A nanobody against a HalOD1 domain from Natrinema

The nanobody covered a largely nonpolar patch on a HalOD1 output domain-containing protein from Natrinema, where short helices and their loops meet a β-strand. Every structure and binding outcome here was computed from models of the two proteins together, and none was measured.

Target: MTKNENGRIHRFDSIADETPTEAVIRSHASLRDKQPIDLSPLADAIPCNALNALVNTGDEVTVTFTYEGTQTTVHGDGEIVIHEPA

Starting nanobody: QVQLVESGGGLVQAGGSLRLSCAASGRTSSINIIGWFRQAPGKEREIVGAILLKYDVFYYADSVRGRVTISRDYAQNTVYLQMNSLKPEDTAVYYCAADVSDDDSFGNIRGLYDYWGQGTQVTVSS

Backbone model:
């Protein structure tokens, strides 16, 4: 994965057999060059079962929350978008 | 036990913006989710978006992706639906609804809500 050189938007795709929760954690870890254990608990930003259930119910959804100081958006198609503040 | 009142609807030209309000009263501390729905003439009611109040988690239907923002005012127990770049197909009666539950079971976003407002008409002219 590579950062978007136009600044504040980073896009990631889910991989096979990965839950939305796992994809969010992996994307943030990759963006920050950290291990998942070094990130804040995702459950403090969104209940993990809720994120998985919401995204897995269909392709016509978008879920947005704040995690690791950034707006994180998870799309039903498996794309994850991380917006760094200006 | 929970009452919801929508306001802010009206007539607007295509490309315009409106902000709808959902004012909650009664036992508002029990509210887990506020959802926004719309129903156009001859169509089924559909979700527009929702907020999980405990976490400030926002859910949006793909049909309004990028044009709608939900926000809230804790002091007034009010949730807002900001709609931008309005299109004639956004014409509908808009409702807010409240889910009251003591758990984090969020399958309710698309499910049955316990309380509903009376609706506010939004009409977008071409």

Numbering is sequential along each chain, with no antibody scheme. Initially, the binder's Phe58 and Tyr60 formed backbone hydrogen bonds with Thr64 and Thr62 of the target strand. Binder residues Tyr55, Asp104 and Phe106 lay against target Pro47, and Tyr59 and Ile109 against target Leu54. Each variant made two mutations in the incumbent, the best design so far, so neither could be judged alone.

1. The first variant combined Val57→Ile in CDR2 with Ile109→Phe in CDR3, and predicted affinity fell. The original side chains had rested on target Ile46 and Leu54, respectively. Both replacements were bulkier and may have crowded the interface, but the complex was too uncertain to show this. The starting design remained the incumbent.

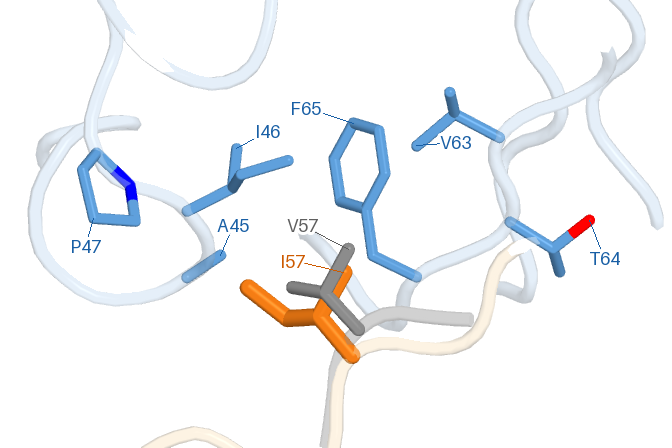
Val57→Ile near target Ile46, Val63 and Phe65, with the old side chain gray, the new one orange and target residues blue. Throughout, dashed lines are the polar contacts of just the one model drawn; the description keeps to bonds found in a majority of the models.

2. With Tyr55→Trp and Tyr59→Phe, both in CDR2, predicted affinity rose. Trp55 still lay on target Pro47 and Phe59 on target Leu54 and Val61, although binder Asp104 left Pro47. An indole offers proline a broader face, and dropping a hydroxyl plausibly suits nonpolar neighbors. This variant became the incumbent.

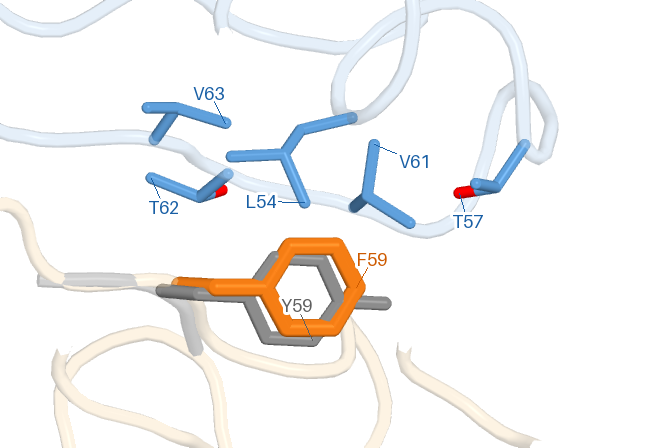
Tyr59→Phe beside target Leu54, Val61 and Val63.

3. Ser105→Asp and Leu112→Gly, in CDR3, gave a variant that outperformed the incumbent in silico. Ser105 had only grazed target Ala53, and neither new residue held a lasting contact, nor had Leu112. Binder Asp62 also came near target Glu60, a pairing of like charges. The contacts did not explain the gain, but both mutations were carried forward.

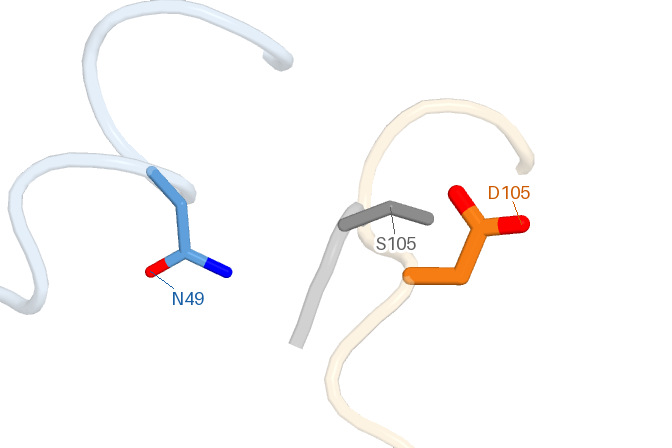
Ser105→Asp with target Asn49.

4. Next came Leu52→Trp in CDR2 and Asp104→Gly in CDR3, which lowered predicted affinity. Leu52 had touched target Leu54, whereas the much larger tryptophan found no stable partner. Gly104 lacked the backbone hydrogen bond to target Asn49 that Asp104 had made. Binder Phe58 and Tyr60 also lost their packing along the strand, suggesting a wider disturbance. Both mutations were discarded.

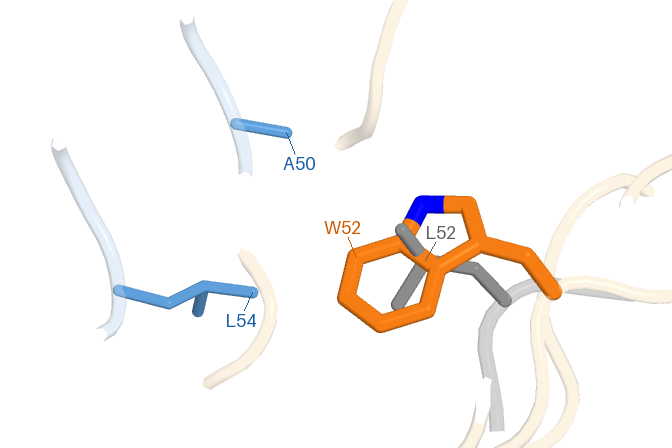
Leu52→Trp with target Ala50 and Leu54.

5. The variant carrying Phe58→Met in CDR2 and Phe106→Ile in CDR3 underperformed in silico. Met58 preserved the backbone bond to target Thr64 without packing against it. Ile106 reached target Ala50 and Leu54 as the ring had, though perhaps covering them less fully, and the bond from binder Asp104 to target Asn49 disappeared. The incumbent stood.

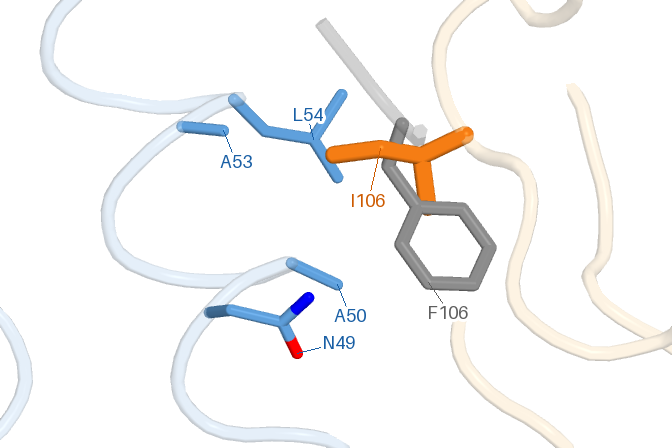
Phe106→Ile beside target Ala50, Ala53 and Leu54.

6. Predicted affinity fell with Leu52→Pro and Asp56→Asn in CDR2. Proline gave up leucine's contact with target Leu54, while Asn56, like the aspartate, merely brushed the strand around target Thr64. Binder Trp55 and Phe106 gained contact with target Ile46, but Phe58 and Tyr60 stopped packing on the strand. The loop may have settled differently without its leucine, and neither mutation was kept.

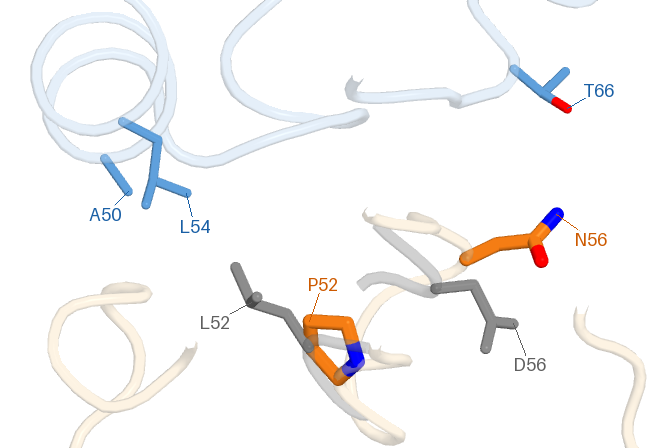
Asp56→Asn and Leu52→Pro with target Ala50, Leu54 and Thr66.

7. Trp55→Arg, paired with Val57→Ile, underperformed the incumbent in silico. Arg55 stayed on target Pro47 and added hydrogen bonds to the backbone of target Ala43 and Asp44. Ile57 touched target Ile46 and Phe65 just as valine had. The new bonds may not have repaid the loss of an aromatic face, or isoleucine may have been too large here. The pair was dropped.

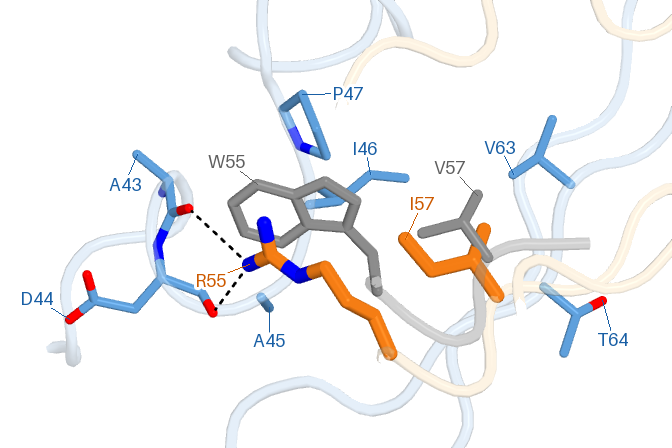
Val57→Ile and Trp55→Arg along target Ala43 to Pro47.

8. Introducing Asp56→Leu and Phe58→Trp reduced predicted affinity. Leu56 remained at the fringe of target Thr64 and Phe65, and Trp58 reproduced both the backbone bond and the packing at Thr64. The added hydrophobic surface thus found no new partner, while binder Asp104 lost its bond to target Asn49. The contacts offered little further explanation, and the incumbent stayed.

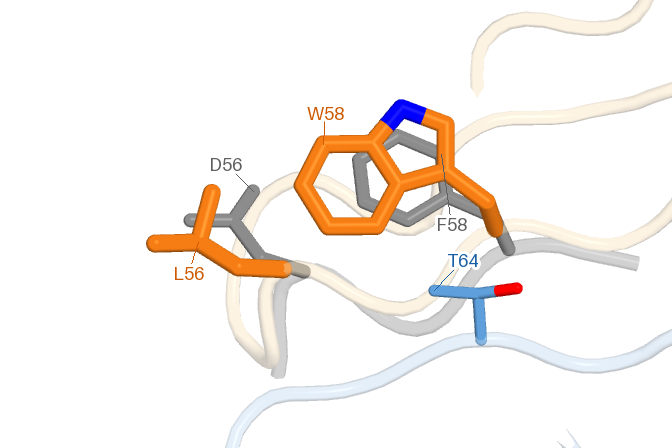
Phe58→Trp and Asp56→Leu with target Thr64.

9. For Val57→Ser with Phe58→Leu, predicted affinity fell sharply. Val57 had sat against target Ile46 and Phe65, and Phe58 against Thr64, but no reliable arrangement emerged for the variant. A small polar serine would be a poor match for those two hydrophobic side chains, although the leucine could also have contributed. Both were rejected.

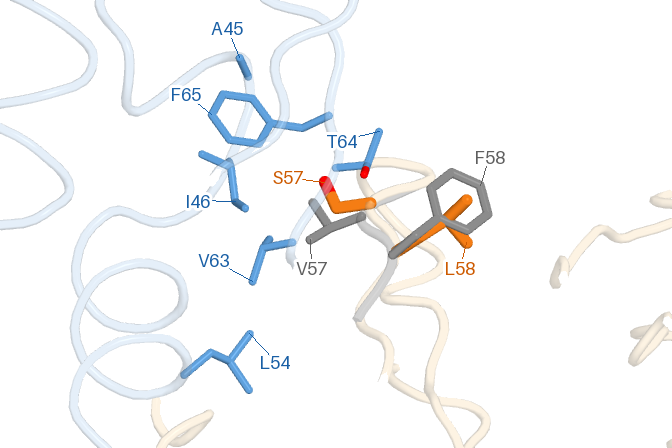
Val57→Ser and Phe58→Leu near target Ile46, Thr64 and Phe65.

10. A variant with Phe59→Leu and, in CDR3, Arg110→Asn underperformed in silico. Leu59 still met target Leu54 and Val61, with a smaller side chain. The shorter Asn110 lost arginine's hydrogen bond to target Thr57, and a salt bridge between binder Arg65 and target Asp77 also went. Reduced reach at either position could account for the result, and the incumbent was retained.

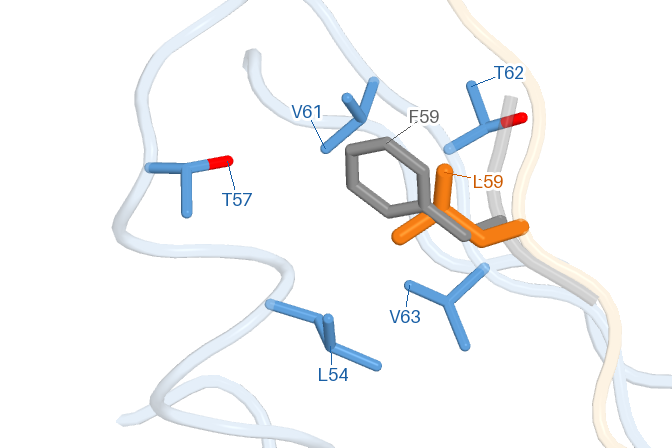
Phe59→Leu beside target Leu54, Thr57 and Val61.

11. Leu52→Ile, together with Gly107→Pro in CDR3, brought predicted affinity down. Glycine had only skimmed target Ala53 and Thr57, whereas proline pressed on Ala50 and Leu54. However, Ile52 scarcely reached target Leu54, binder Phe59 lost it, and binder Phe106 lost target Ala50. Proline seemed to gain its contacts at the expense of the aromatic residues. Neither change went forward.

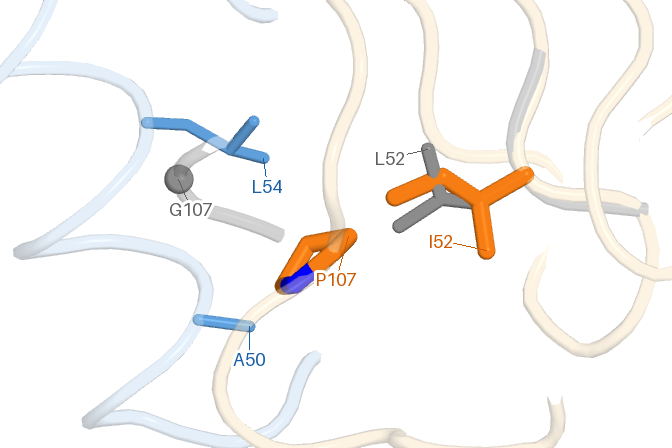
Gly107→Pro and Leu52→Ile at target Ala50 and Leu54, with the old binder superposed on the new pose.

12. When Phe58→Met was combined with Phe106→Gln, the variant underperformed by a wide margin in silico. Its binding mode could not be modeled with confidence. Variant 5 had the same methionine with Ile106 and fared less badly, which pointed to the glutamine. A polar amide presumably suited target Ala50 and Leu54 poorly. The incumbent held.

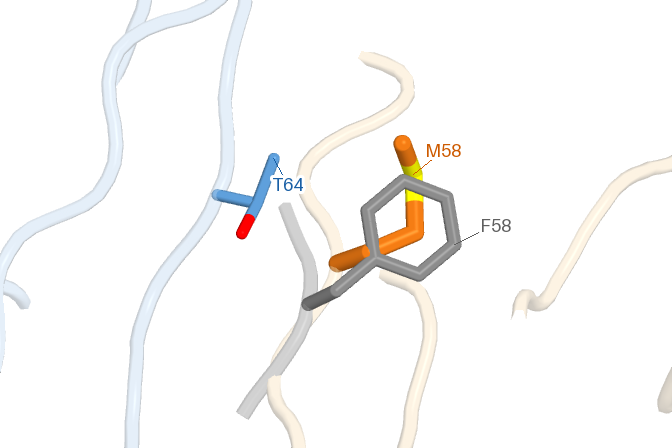
Phe58→Met with target Thr64.

13. Trp55→Val and Phe58→Thr produced a steep fall in predicted affinity. The rings that had covered target Pro47 and Thr64 both gave way to short side chains, and no dependable complex was obtained. Lost nonpolar surface was a plausible cause, though it could not be assigned to one position. Both mutations were set aside.

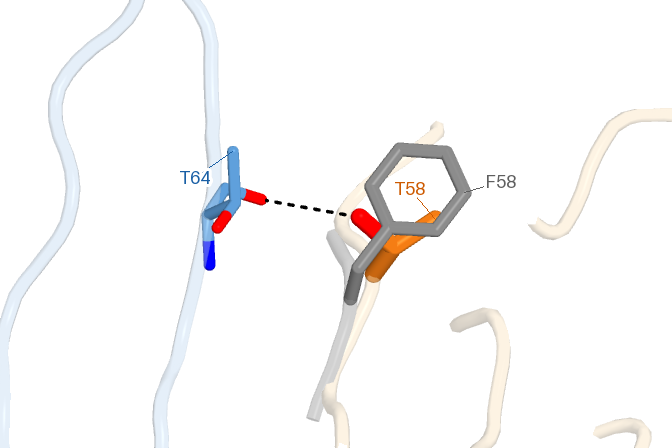
Phe58→Thr with target Thr64.

14. With Phe58→Ile and Asp104→Leu, predicted affinity rose. Ile58 kept the backbone bond to target Thr64 without the side-chain packing, and Leu104 had no persistent contact, giving up the bond to target Asn49. Hydrogen bonds from binder Asp62 and Arg65 to target Glu60 and His75 vanished too, so the contacts did not explain the gain. A hydrophobic, β-branched residue may have stabilized the strand pairing, or removing a charge may have helped near an acidic target. This became the incumbent.

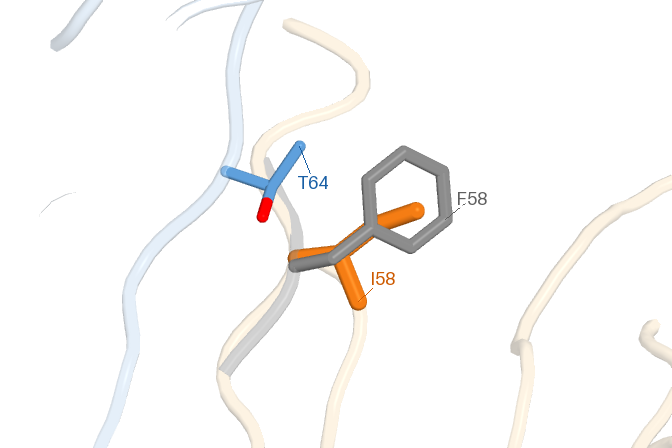
Phe58→Ile with target Thr64.

15. Ile58→His with Phe59→Ser underperformed badly in silico. His58 maintained the backbone bond to target Thr64. Ser59 still touched target Leu54 and bonded to the backbone of target Thr62, but no longer reached Val61, and binder Phe106 lost Leu54. Although the bonds to target Glu60 and His75 returned, they apparently could not replace hydrophobic packing. The incumbent was unchanged.

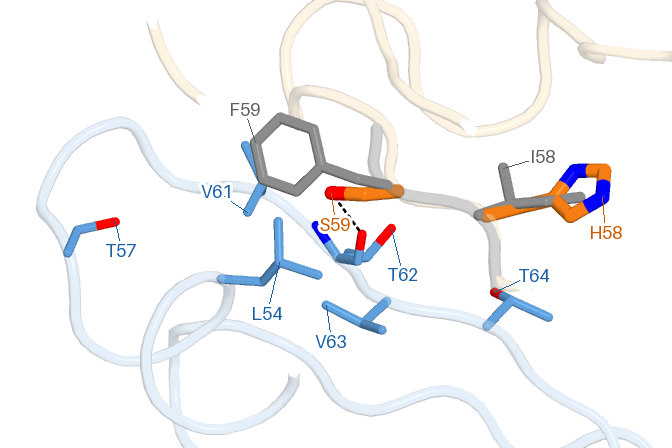
Phe59→Ser and Ile58→His near target Leu54, Val61, Thr62 and Thr64.

16. Predicted affinity dropped steeply with Ile58→Glu and Gly107→Pro. Glu58 kept the backbone bond to target Thr64 but brought negative charge to an acidic protein. Pro107 settled on target Ala50, while binder Phe106 lost target Pro47 and Leu54, and binder Arg110 lost its bond to target Thr57. As in variant 11, proline appeared to unseat its aromatic neighbor. Neither mutation was adopted.

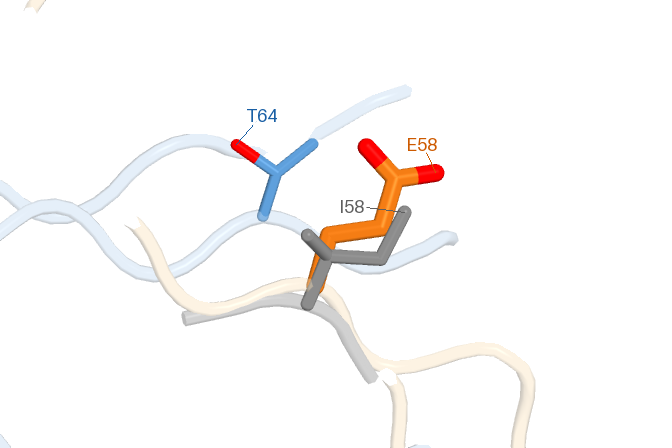
Ile58→Glu with target Thr64.

The best design was variant 14, which carried Tyr55→Trp, Phe58→Ile, Tyr59→Phe, Asp104→Leu, Ser105→Asp and Leu112→Gly. It far outperformed the starting nanobody in silico, and its interface was modeled with confidence.

Final nanobody: QVQLVESGGGLVQAGGSLRLSCAASGRTSSINIIGWFRQAPGKEREIVGAILLKWDVIFYADSVRGRVTISRDYAQNTVYLQMNSLKPEDTAVYYCAADVSDDLDFGNIRGGYDYWGQGTQVTVSS

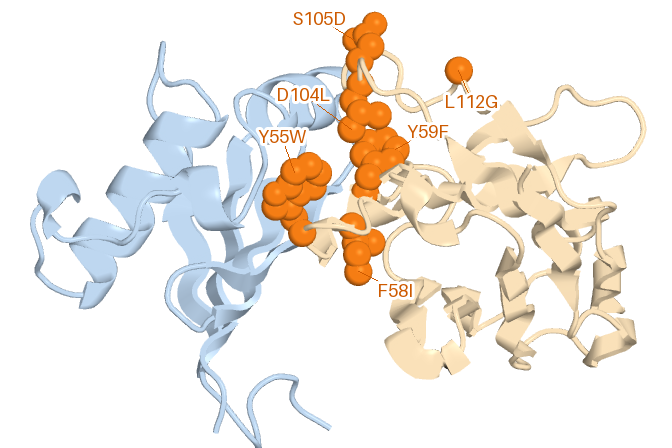
The final complex, with the target pale blue, the binder pale orange and side chains differing from the start as orange spheres.

For this target, the predictions favored backbone pairing from binder positions 58 and 60 to target Thr64 and Thr62, beside closely fitted hydrophobic side chains. In the best design, Trp55 covered target Ala45 and Pro47, Leu52 touched Pro47, and the compact Val57 met Ile46. Aromatic rings were preferred at 59, over target Leu54 and Val61, and at 106, over Pro47, Ala50 and Leu54. Ile109 added to the cover on Leu54, and the long Arg110 supplied a hydrogen bond to target Thr57. Isoleucine was the only replacement at 58 to appear in an improved variant.

With the caution that mutations came in pairs, the predictions argued against polar residues at 55, 57, 58, 59 and 106, extra bulk at 52, 57 and 109, and proline in place of Gly107. Additional hydrogen bonds did not rescue variants that gave up hydrophobic cover.